# Substitutions in a nanobody designed against HigA

The target is the killer suppression protein HigA from Alteromonas mediterranea: MNIQFISSELRELCNSKVNLENRFDTKTASILGRRLTQLAAAESLNEFSPEGSAPMKCSCDRNYSNLFKVPVGRDLNLTFTCDLTLASNDPNDWEKITSIKIEKIGSAKA

The starting binder is a 125-residue nanobody: QVQLVESGGGSVQAGGSLRLSCAASGNIRSIKRMGWFRQGPGKEREGVASINLQFDVPYYTDSVKGRFTISQDNAKNTIYLQMNSLKPEDTAMYFCAGTKDAFKTELIPEDYDYWGRGTQVTVSS

Modelled complex:
Amino acid sequence: MNIQFISSELRELCNSKVNLENRFDTKTASILGRRLTQLAAAESLNEFSPEGSAPMKCSCDRNYSNLFKVPVGRDLNLTFTCDLTLASNDPNDWEKITSIKIEKIGSAKA
Amino acid sequence: QVQLVESGGGSVQAGGSLRLSCAASGNIRSIKRMGWFRQGPGKEREGVASINLQFDVPYYTDSVKGRFTISQDNAKNTIYLQMNSLKPEDTAMYFCAGTKDAFKTELIPEDYDYWGRGTQVTVSS
């Protein structure tokens, strides 16, 4: 799957395990790197749906159907978007989502 | 400056096994993902497997899933390709490659910055 980032700063951060460890901690950096690598390796978002084959599951935002998140430990989410023309709350439509943009890594309690 | 050196190629009967190694040296901290490509006689270079070096996450093409395993030894700056249940179709020159971007998981040769000279694998029927 194609992975874009909202900024070059975020892309550079995510490409460096050391910088992730400095920003968060060793355990969080390991989980985050695995989440990003799993997303990048998948053909589409479908494998991360509730009924998908992957152990990592993503959820769609209640208000914005192009906005998704995956947990990073218990305190953080990795938040990402897809093209608005592919937006859907129905996980069956996620096989069409083959490109995403990473928006932020932030608190699970916004 | 990065140097990649493959080893472990050779000849084997169909159904057999081989283990390839690729040792990296030089300014290797820039390398975020390493992988294996192969080129058979009269064919285009194709991807086989890759691994995110920092998070130890592999990726495989469909033709080798379940038969090949990519791994790394961080202390030796070396990746391996364990090839089991080899078929005559696996006969190729195998190349080690590296890239600066961990998110280049698709095995596209143009996305890889560093290349080894290759090692020959021949599988006879």
């Amino acid at each position: 799957m194609n992975i874009q980032f909202i900024s070059s700063e975020l892309r550079e951060l995510c490409n460096s395990k050391v910088n992730l460890e400095n920003r968060f901690d060793t355990k969080t950096a390991s989980i985050l790197g695995r989440r990003l690598t799993q997303l990048a390796a998948a053909e589409s978002l479908n494998e991360f749906s509730p009924e998908g084959s992957a152990p990592m599951k993503c959820s769609c935002d209640r208000n914005y159907s192009n906005l998704f998140k995956v947990p990073v430990g218990r305190d953080l989410n990795l938040t990402f978007t897809c093209d608005l023309t592919l937006a859907s709350n129905d996980p069956n439509d996620w096989e069409k989502i083959t490109s995403i943009k990473i928006e932020k890594i932030g608190s699970a309690k916004a | 400056q990065v140097q990649l050196v493959e080893s472990g190629g050779g000849s084997v009967q169909a159904g057999g096994s081989l283990r390839l190694s690729c040792a990296a040296s030089g300014n290797i901290r820039s390398i975020k993902r390493m992988g294996w490509f192969r080129q058979g006689p009269g064919k285009e270079r194709e991807g086989v497997a890759s691994i995110n070096l920092q998070f130890d996450v592999p990726y495989y093409t469909d033709s080798v899933k379940g038969r090949f395993t990519i791994s790394q030894d961080n202390a030796k700056n070396t990746i391996y390709l364990q090839m089991n249940s080899l078929k005559p179709e696996d006969t190729a020159m195998y190349f080690c490659a590296g890239t600066k971007d961990a998110f280049k998981t698709e095995l596209i040769p143009e996305d890889y910055d560093y290349w080894g000279r290759g090692t020959q694998v021949t599988v006879s029927s």

The site is largely helical, running from target R11 through C14, N15 and K17 to L20, and from A29 to A41, with strand residues M1, N2, I3 and F5 alongside. The binder meets it with its CDR2 and CDR3 loops. Numbering is sequential along each chain rather than following an antibody scheme, and HigA residues are always labelled "target".

All structures and outcomes here are computed predictions, untested by experiment. Each mutant is made from, and compared with, the parent sequence, meaning the best design so far.

## Mutant 1: F55L, F103L, T105I

In CDR2, F55 rests against target K17, S30 and G33. In CDR3, F103 sits among target F5, C14, N15 and L36, and T105 covers target A40 and A41. If F55L, F103L and T105I are introduced, binding is predicted to suffer.

No reliable docked structure emerges. Removing both aromatic rings may cost too much buried surface, but the three substitutions cannot be separated.

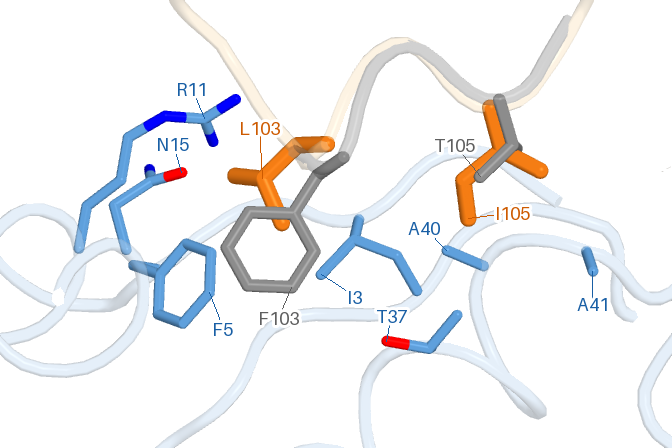
F103L and T105I, laid onto the parent's pose near target F5, N15, A40 and A41, with old side chains gray, new ones orange and target residues blue. The close-ups each come from a single predicted structure, whose polar contacts are dashed; a bond that most other predictions lack is treated as absent in the text.

## Mutant 2: K32D, F103V

K32, in CDR1, grazes target N15, while F103 occupies the pocket by target F5 and L36. The K32D/F103V mutant is expected to bind more weakly than the parent sequence.

Its placement is uncertain. Valine may be too short for the pocket, though the charge reversal at 32 could also be responsible.

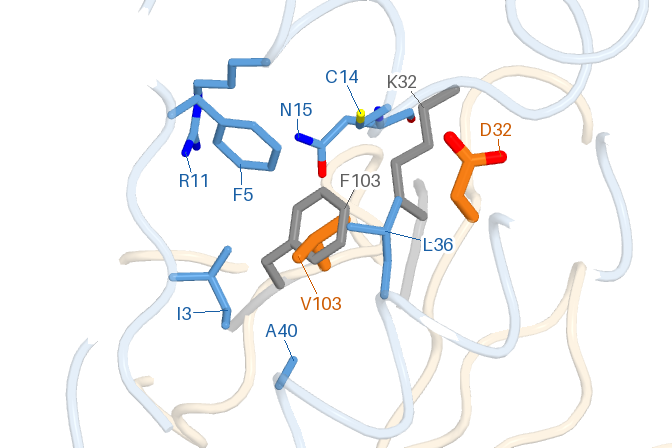
F103V and K32D with target F5, C14, N15 and L36.

## Mutant 3: F55Y, Y59S

F55 lies over target K17, S30 and G33, and Y59, also in CDR2, leans on target A41. For F55Y with Y59S, predicted affinity is lower.

The binder has no dependable orientation. Serine may not reach target A41, or the new hydroxyl at 55 may lack a partner.

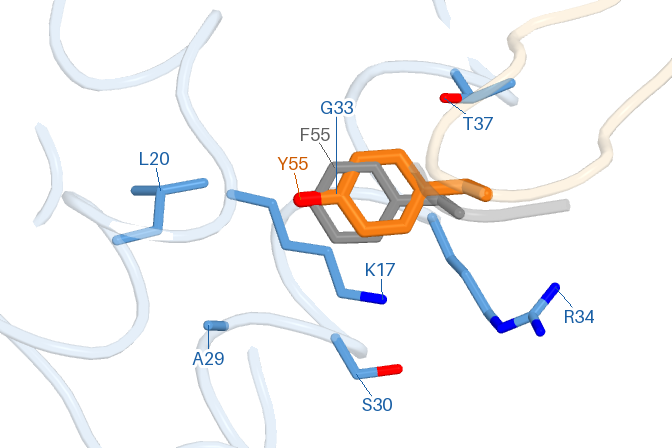
F55Y with target K17, S30 and G33.

## Mutant 4: D101E, F103L

D101, in CDR3, forms a salt bridge with target R11, and F103 fills its pocket. The modelled affinity of D101E/F103L seems about the same as the parent's, so the parent stays.

E101 only brushes target R11 and N15, and L103 keeps target F5 and L36 but loses C14 and N15. A new hydrogen bond from the K100 backbone to target N15 may offset these losses.

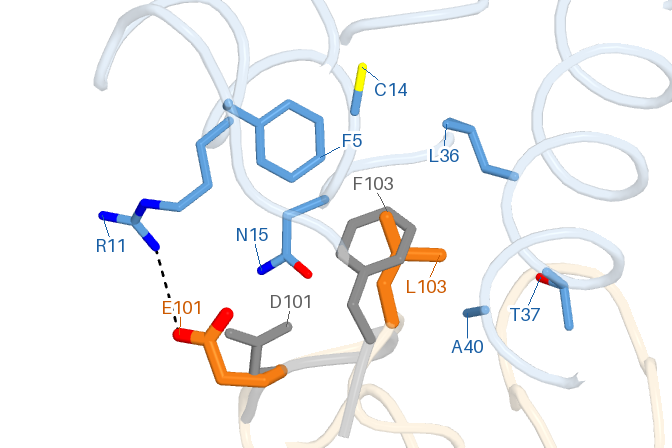
F103L and D101E with target F5, R11, N15 and L36.

## Mutant 5: V57N, A102H

V57, in CDR2, presses on target T37, and the backbone of A102, in CDR3, hydrogen-bonds to target N15. With V57N and A102H, the prediction is impaired binding.

No trustworthy complex results. Asparagine makes a nonpolar contact polar, and histidine adds bulk beside a backbone bond; either could be the cause.

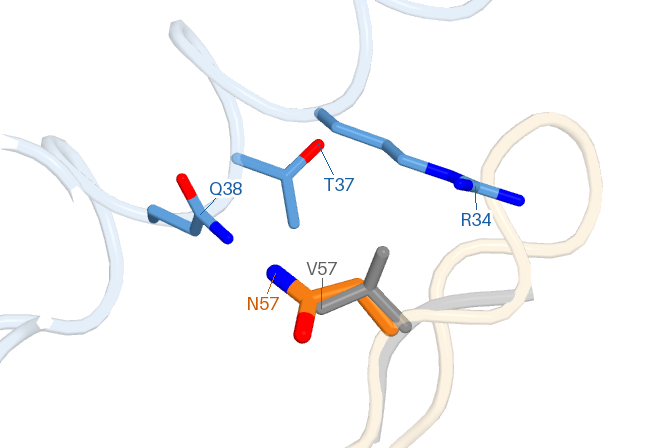
V57N, laid onto the parent's pose, with target R34, T37 and Q38.

## Mutant 6: F55W, T105V

F55 contacts target K17, S30 and G33, and T105 contacts target A40 and A41. The F55W/T105V mutant is predicted to bind more strongly and becomes the parent sequence.

W55 keeps the old contacts and extends to target A29, while V105 stays on both alanines. The Q54 backbone loses a hydrogen bond to target K17. A broad ring plausibly suits a helix face of small residues, and replacing threonine's hydroxyl with a methyl should suit the alanines, but neither is tested alone here.

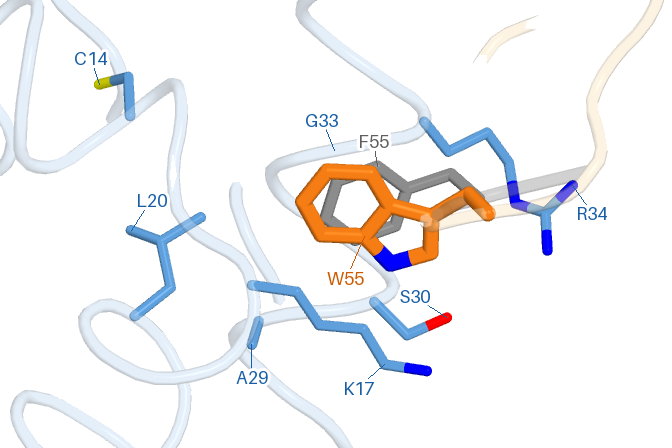
F55W with target K17, A29, S30 and G33.

## Mutant 7: D101T

In the new parent, D101 makes only light contact with target R11 and N15. For D101T, computed affinity is far lower.

The complex can no longer be placed with confidence. Since glutamate was tolerated in mutant 4, a negative charge near target R11 probably matters even without a steady salt bridge.

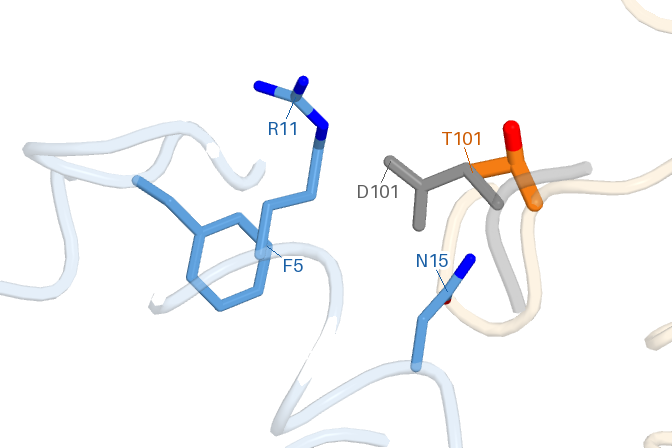
D101T with target F5, R11 and N15.

## Mutant 8: Y59L, E106G

Y59 rests on target A41, and E106, in CDR3, skims target M1, A40 and A42. Y59L/E106G appears to have much lower predicted affinity than the parent.

No convincing binding mode is found. Leucine may replace the ring poorly, or glycine may loosen CDR3.

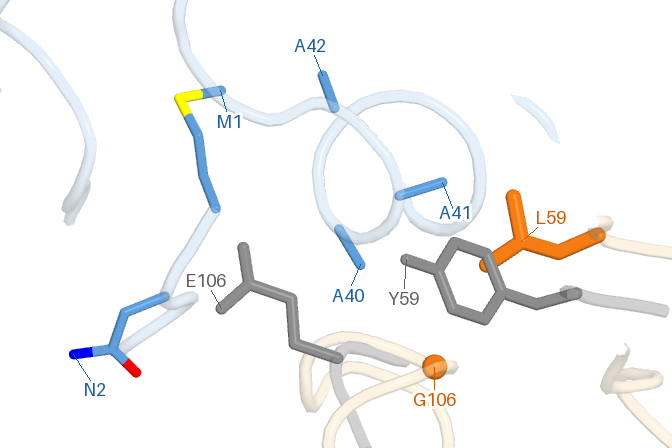
Y59L and E106G with target M1, A40, A41 and A42.

## Mutant 9: N52T, V57M

N52, in CDR2, initially hydrogen-bonded to target T37 but now only grazes it, while V57 lies against that same residue. If N52T and V57M are introduced, predicted binding improves, and both are carried forward.

T52 remains a marginal contact, whereas M57 reaches target R34 as well as T37. A long, flexible side chain can lie along arginine's aliphatic stem, which may explain the gain, although the pair is not separated.

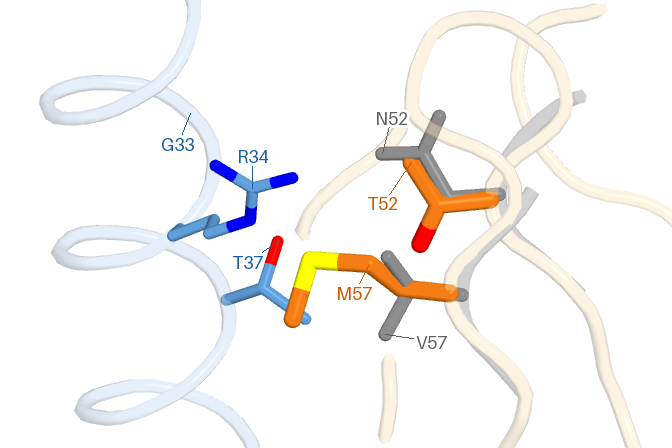
V57M and N52T with target G33, R34 and T37.

## Mutant 10: T99N

T99, in CDR3, has no persistent contact with the target. The T99N mutant is expected to bind more strongly and becomes the parent sequence.

N99 makes no lasting contact either, though W55 recovers its contact with target S30. The contacts do not really explain the gain; an effect on loop shape is possible.

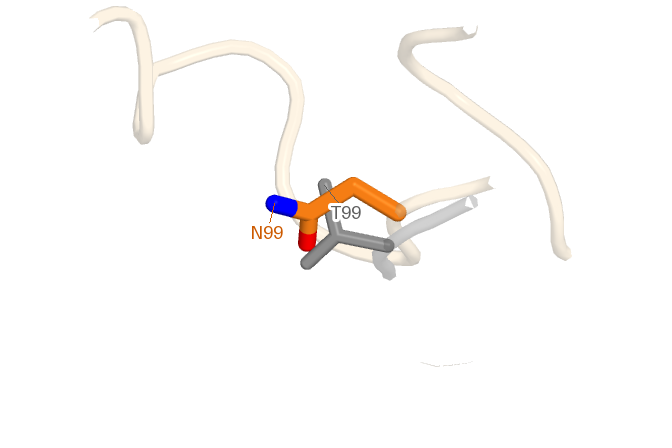
T99N, with no target residue close enough to draw.

## Mutant 11: F103L, V105T

F103 touches target F5, C14, N15 and L36, and V105 covers target A40 and A41. For F103L with V105T, predicted affinity is far lower.

L103 retains only target F5 and L36, and W55 loses a hydrogen bond that, in the parent, it makes to the target A29 backbone. T105 keeps both alanines but presents them with a hydroxyl, which may compound the looser pocket fit.

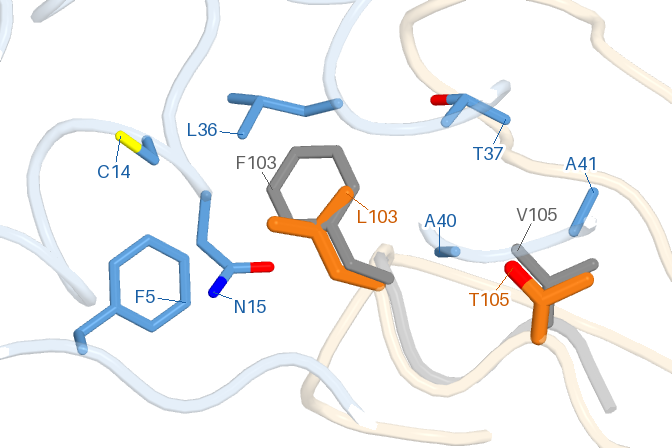
F103L and V105T with target F5, L36, A40 and A41.

## Mutant 12: F103L

Here only the ring in the target F5, C14, N15 and L36 pocket is replaced. The modelled affinity of F103L seems lower than the parent's.

Leucine again misses target C14 and N15, suggesting that it underfills the pocket in this background. W55 gains packing against target A29 but loses its hydrogen bond there and its contact with target L20. The drop is milder than in mutant 11, which argues for valine over threonine at 105.

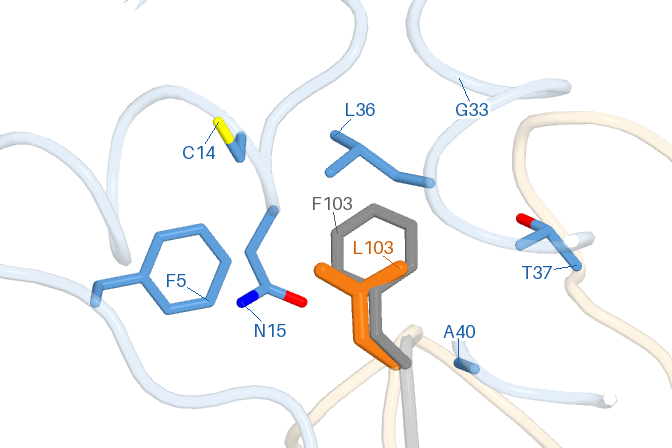
F103L with target F5, C14, N15 and L36.

## Mutant 13: Q54N, F103L

Q54, in CDR2, hydrogen-bonds to the backbone of target N15 and K17, bonds to target K17 through its own backbone, and lies against that lysine. F103 is in its usual pocket. With Q54N and F103L, predicted binding is severely impaired.

N54 still touches target K17 but bonds only to N15. L103 holds just target F5 and L36, and W55 loses its bond to target A29. The drop exceeds that of F103L alone, probably because asparagine is one carbon too short.

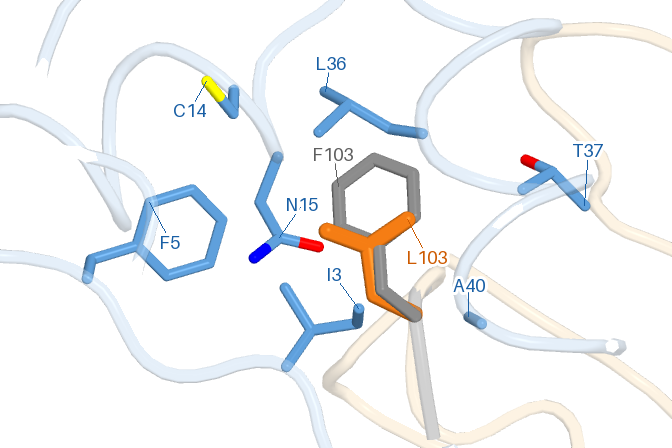
F103L with target F5, C14, N15 and L36.

## Mutant 14: Q54N, V105T

Q54 bridges the target N15 and K17 backbone, and V105 sits on target A40 and A41. The Q54N/V105T mutant is expected to bind much more weakly.

T105 keeps its contacts, but N54 touches target K17 without any hydrogen bond. W55 leaves target K17 and L20, and Y59 leaves target A41. Glutamine may help seat all of CDR2, though V105T could share the blame.

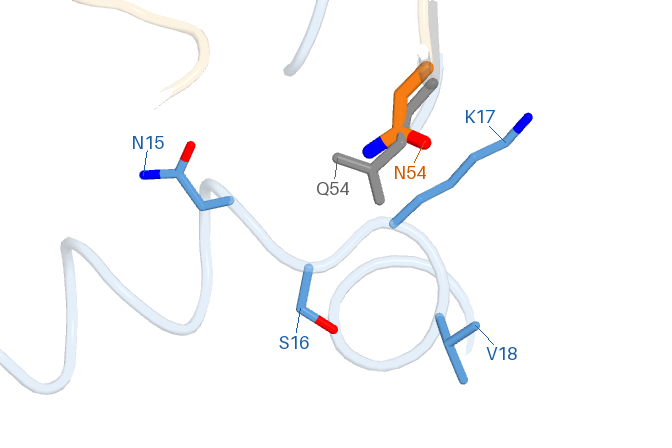
Q54N with target N15, S16 and K17.

## Mutant 15: R33K, F103L

The binder's R33, in CDR1, brushes target T37, and F103 fills the pocket. For R33K with F103L, computed affinity is far lower.

K33 has no steady contact, and W55 loses its bond to target A29. L103 keeps all of phenylalanine's partners, so the contacts say little about why this fares worse than F103L alone.

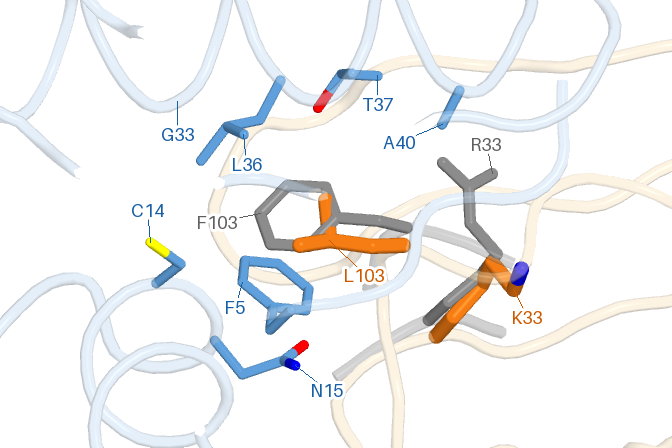
F103L and R33K with target F5, C14, N15, L36 and T37.

## Mutant 16: R33K, T52N, F103L

The binder's R33 and T52 both graze target T37, and F103 occupies the pocket. R33K/T52N/F103L appears to have higher predicted affinity, and this mutant becomes the parent sequence.

N52 hydrogen-bonds to target T37, L103 reaches target F5, C14, N15 and L36, and K33 makes no lasting contact. D101 regains its salt bridge with target R11. W55 gives up target L20 and its bond to target A29, but rests on A29 and bonds through its backbone to target R34. V105 leaves target A40.

Only T52N distinguishes this from mutant 15, so it earns the credit in this background. Its amide probably anchors CDR2 on target T37 in a way that the shorter threonine cannot.

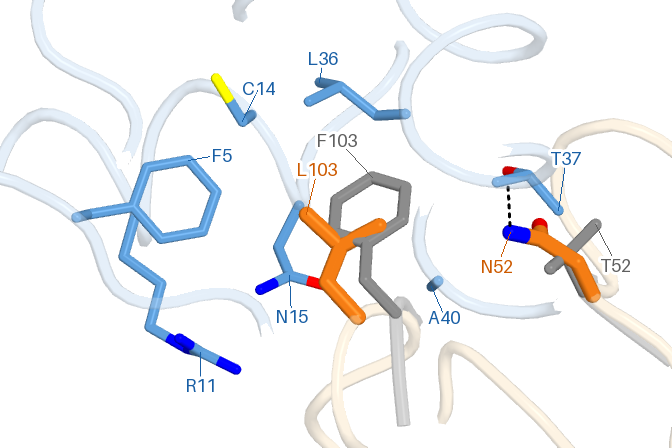
F103L and T52N with target F5, N15, L36 and T37.

## Mutant 17: Y59P, L103I

Y59 leans on target A41, and L103 sits in the pocket by target F5 and L36. If Y59P and L103I are introduced, predicted binding deteriorates sharply.

No credible pose emerges. Proline may distort the backbone, and isoleucine, branched near the backbone like valine in mutant 2, may fit the pocket badly.

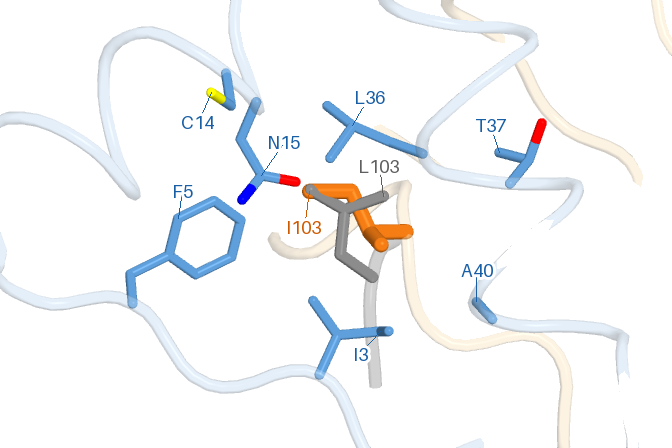
L103I with target F5, C14, N15 and L36.

## Mutant 18: Y59K, A102T, K104R

Y59 contacts target A41, the A102 backbone bonds to target N15, and K104, in CDR3, skims target R11 and A40. The Y59K/A102T/K104R mutant is expected to bind far more weakly.

K59 touches target A41 and bonds to its backbone, T102 adds a side-chain bond to target N15, and R104 grazes target R11. However, D101 loses a hydrogen bond to target N15, and V105 loses target N2. The new bonds may not repay the cost of burying polar groups, but no single cause is clear.

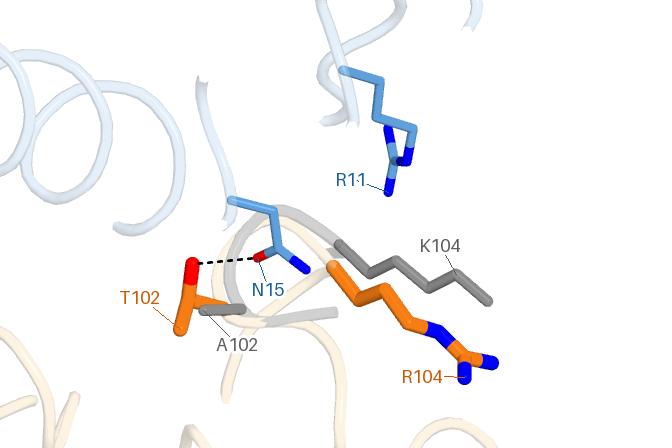
A102T and K104R with target R11 and N15.

## Mutant 19: V105I, E106Y

V105 now rests on target N2, and E106 on target A41. For V105I with E106Y, predicted affinity is far lower.

I105 moves to target A40 and A41, while Y106 keeps target A41 and bonds to the backbone of target M1, A41 and A42. These richer contacts do not explain the loss; added bulk or the missing negative charge might.

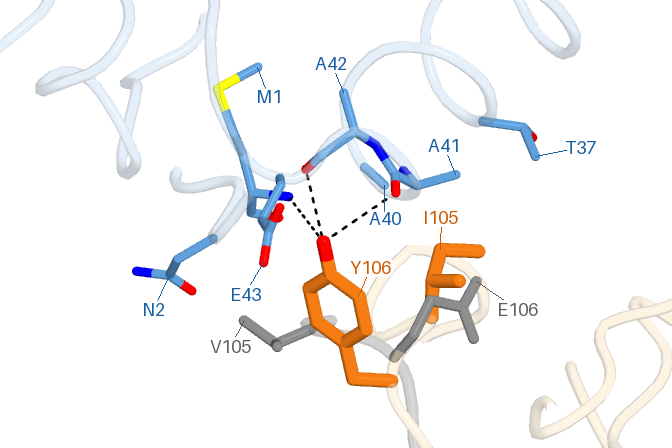
E106Y and V105I with target M1, A40, A41 and A42.

## What the target wants from a binder

The best design is mutant 16, carrying R33K, F55W, V57M, T99N, F103L and T105V, with N52 restored. It has a confidently modelled interface and is predicted to bind far better than the starting design.

Its sequence is: QVQLVESGGGSVQAGGSLRLSCAASGNIRSIKKMGWFRQGPGKEREGVASINLQWDMPYYTDSVKGRFTISQDNAKNTIYLQMNSLKPEDTAMYFCAGNKDALKVELIPEDYDYWGRGTQVTVSS

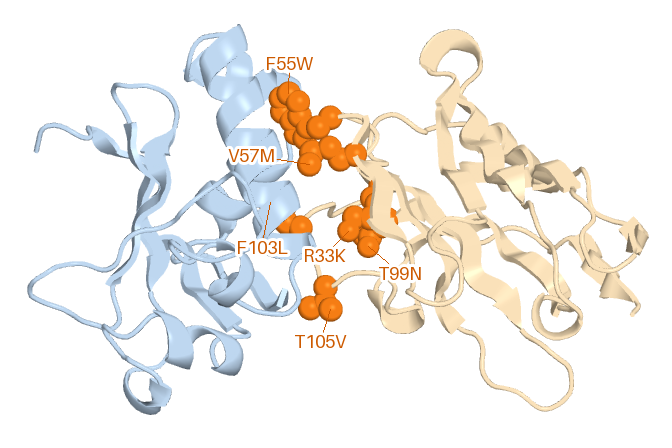
The whole final complex, with the target pale blue, the binder pale orange and side chains that differ from the start as orange spheres.

In CDR2, the predictions favor asparagine at 52 to bond with target T37 and glutamine at 54 to reach the target N15 and K17 backbone. They also favor tryptophan at 55 across target K17, A29, S30 and G33, and methionine at 57 along target R34 and T37, although both arrived with other substitutions. Every replacement of Y59, on target A41, fared worse, but none was tested alone.

In CDR3, they favor an acidic residue at 101 near target R11, alanine at 102 with its backbone bonded to target N15, and valine at 105. The pocket formed by target F5, C14, N15 and L36 takes phenylalanine at 103, or leucine in the right background. Asparagine at 99 helps without steadily touching the target, and E106 remains on target A41.

The predictions discourage shortening Q54, removing the charge at 101 and returning threonine to 105. Less directly, they argue against valine or isoleucine at 103 and against replacing E106. Extra hydrogen bonds around target A41 did not rescue the mutants that made them.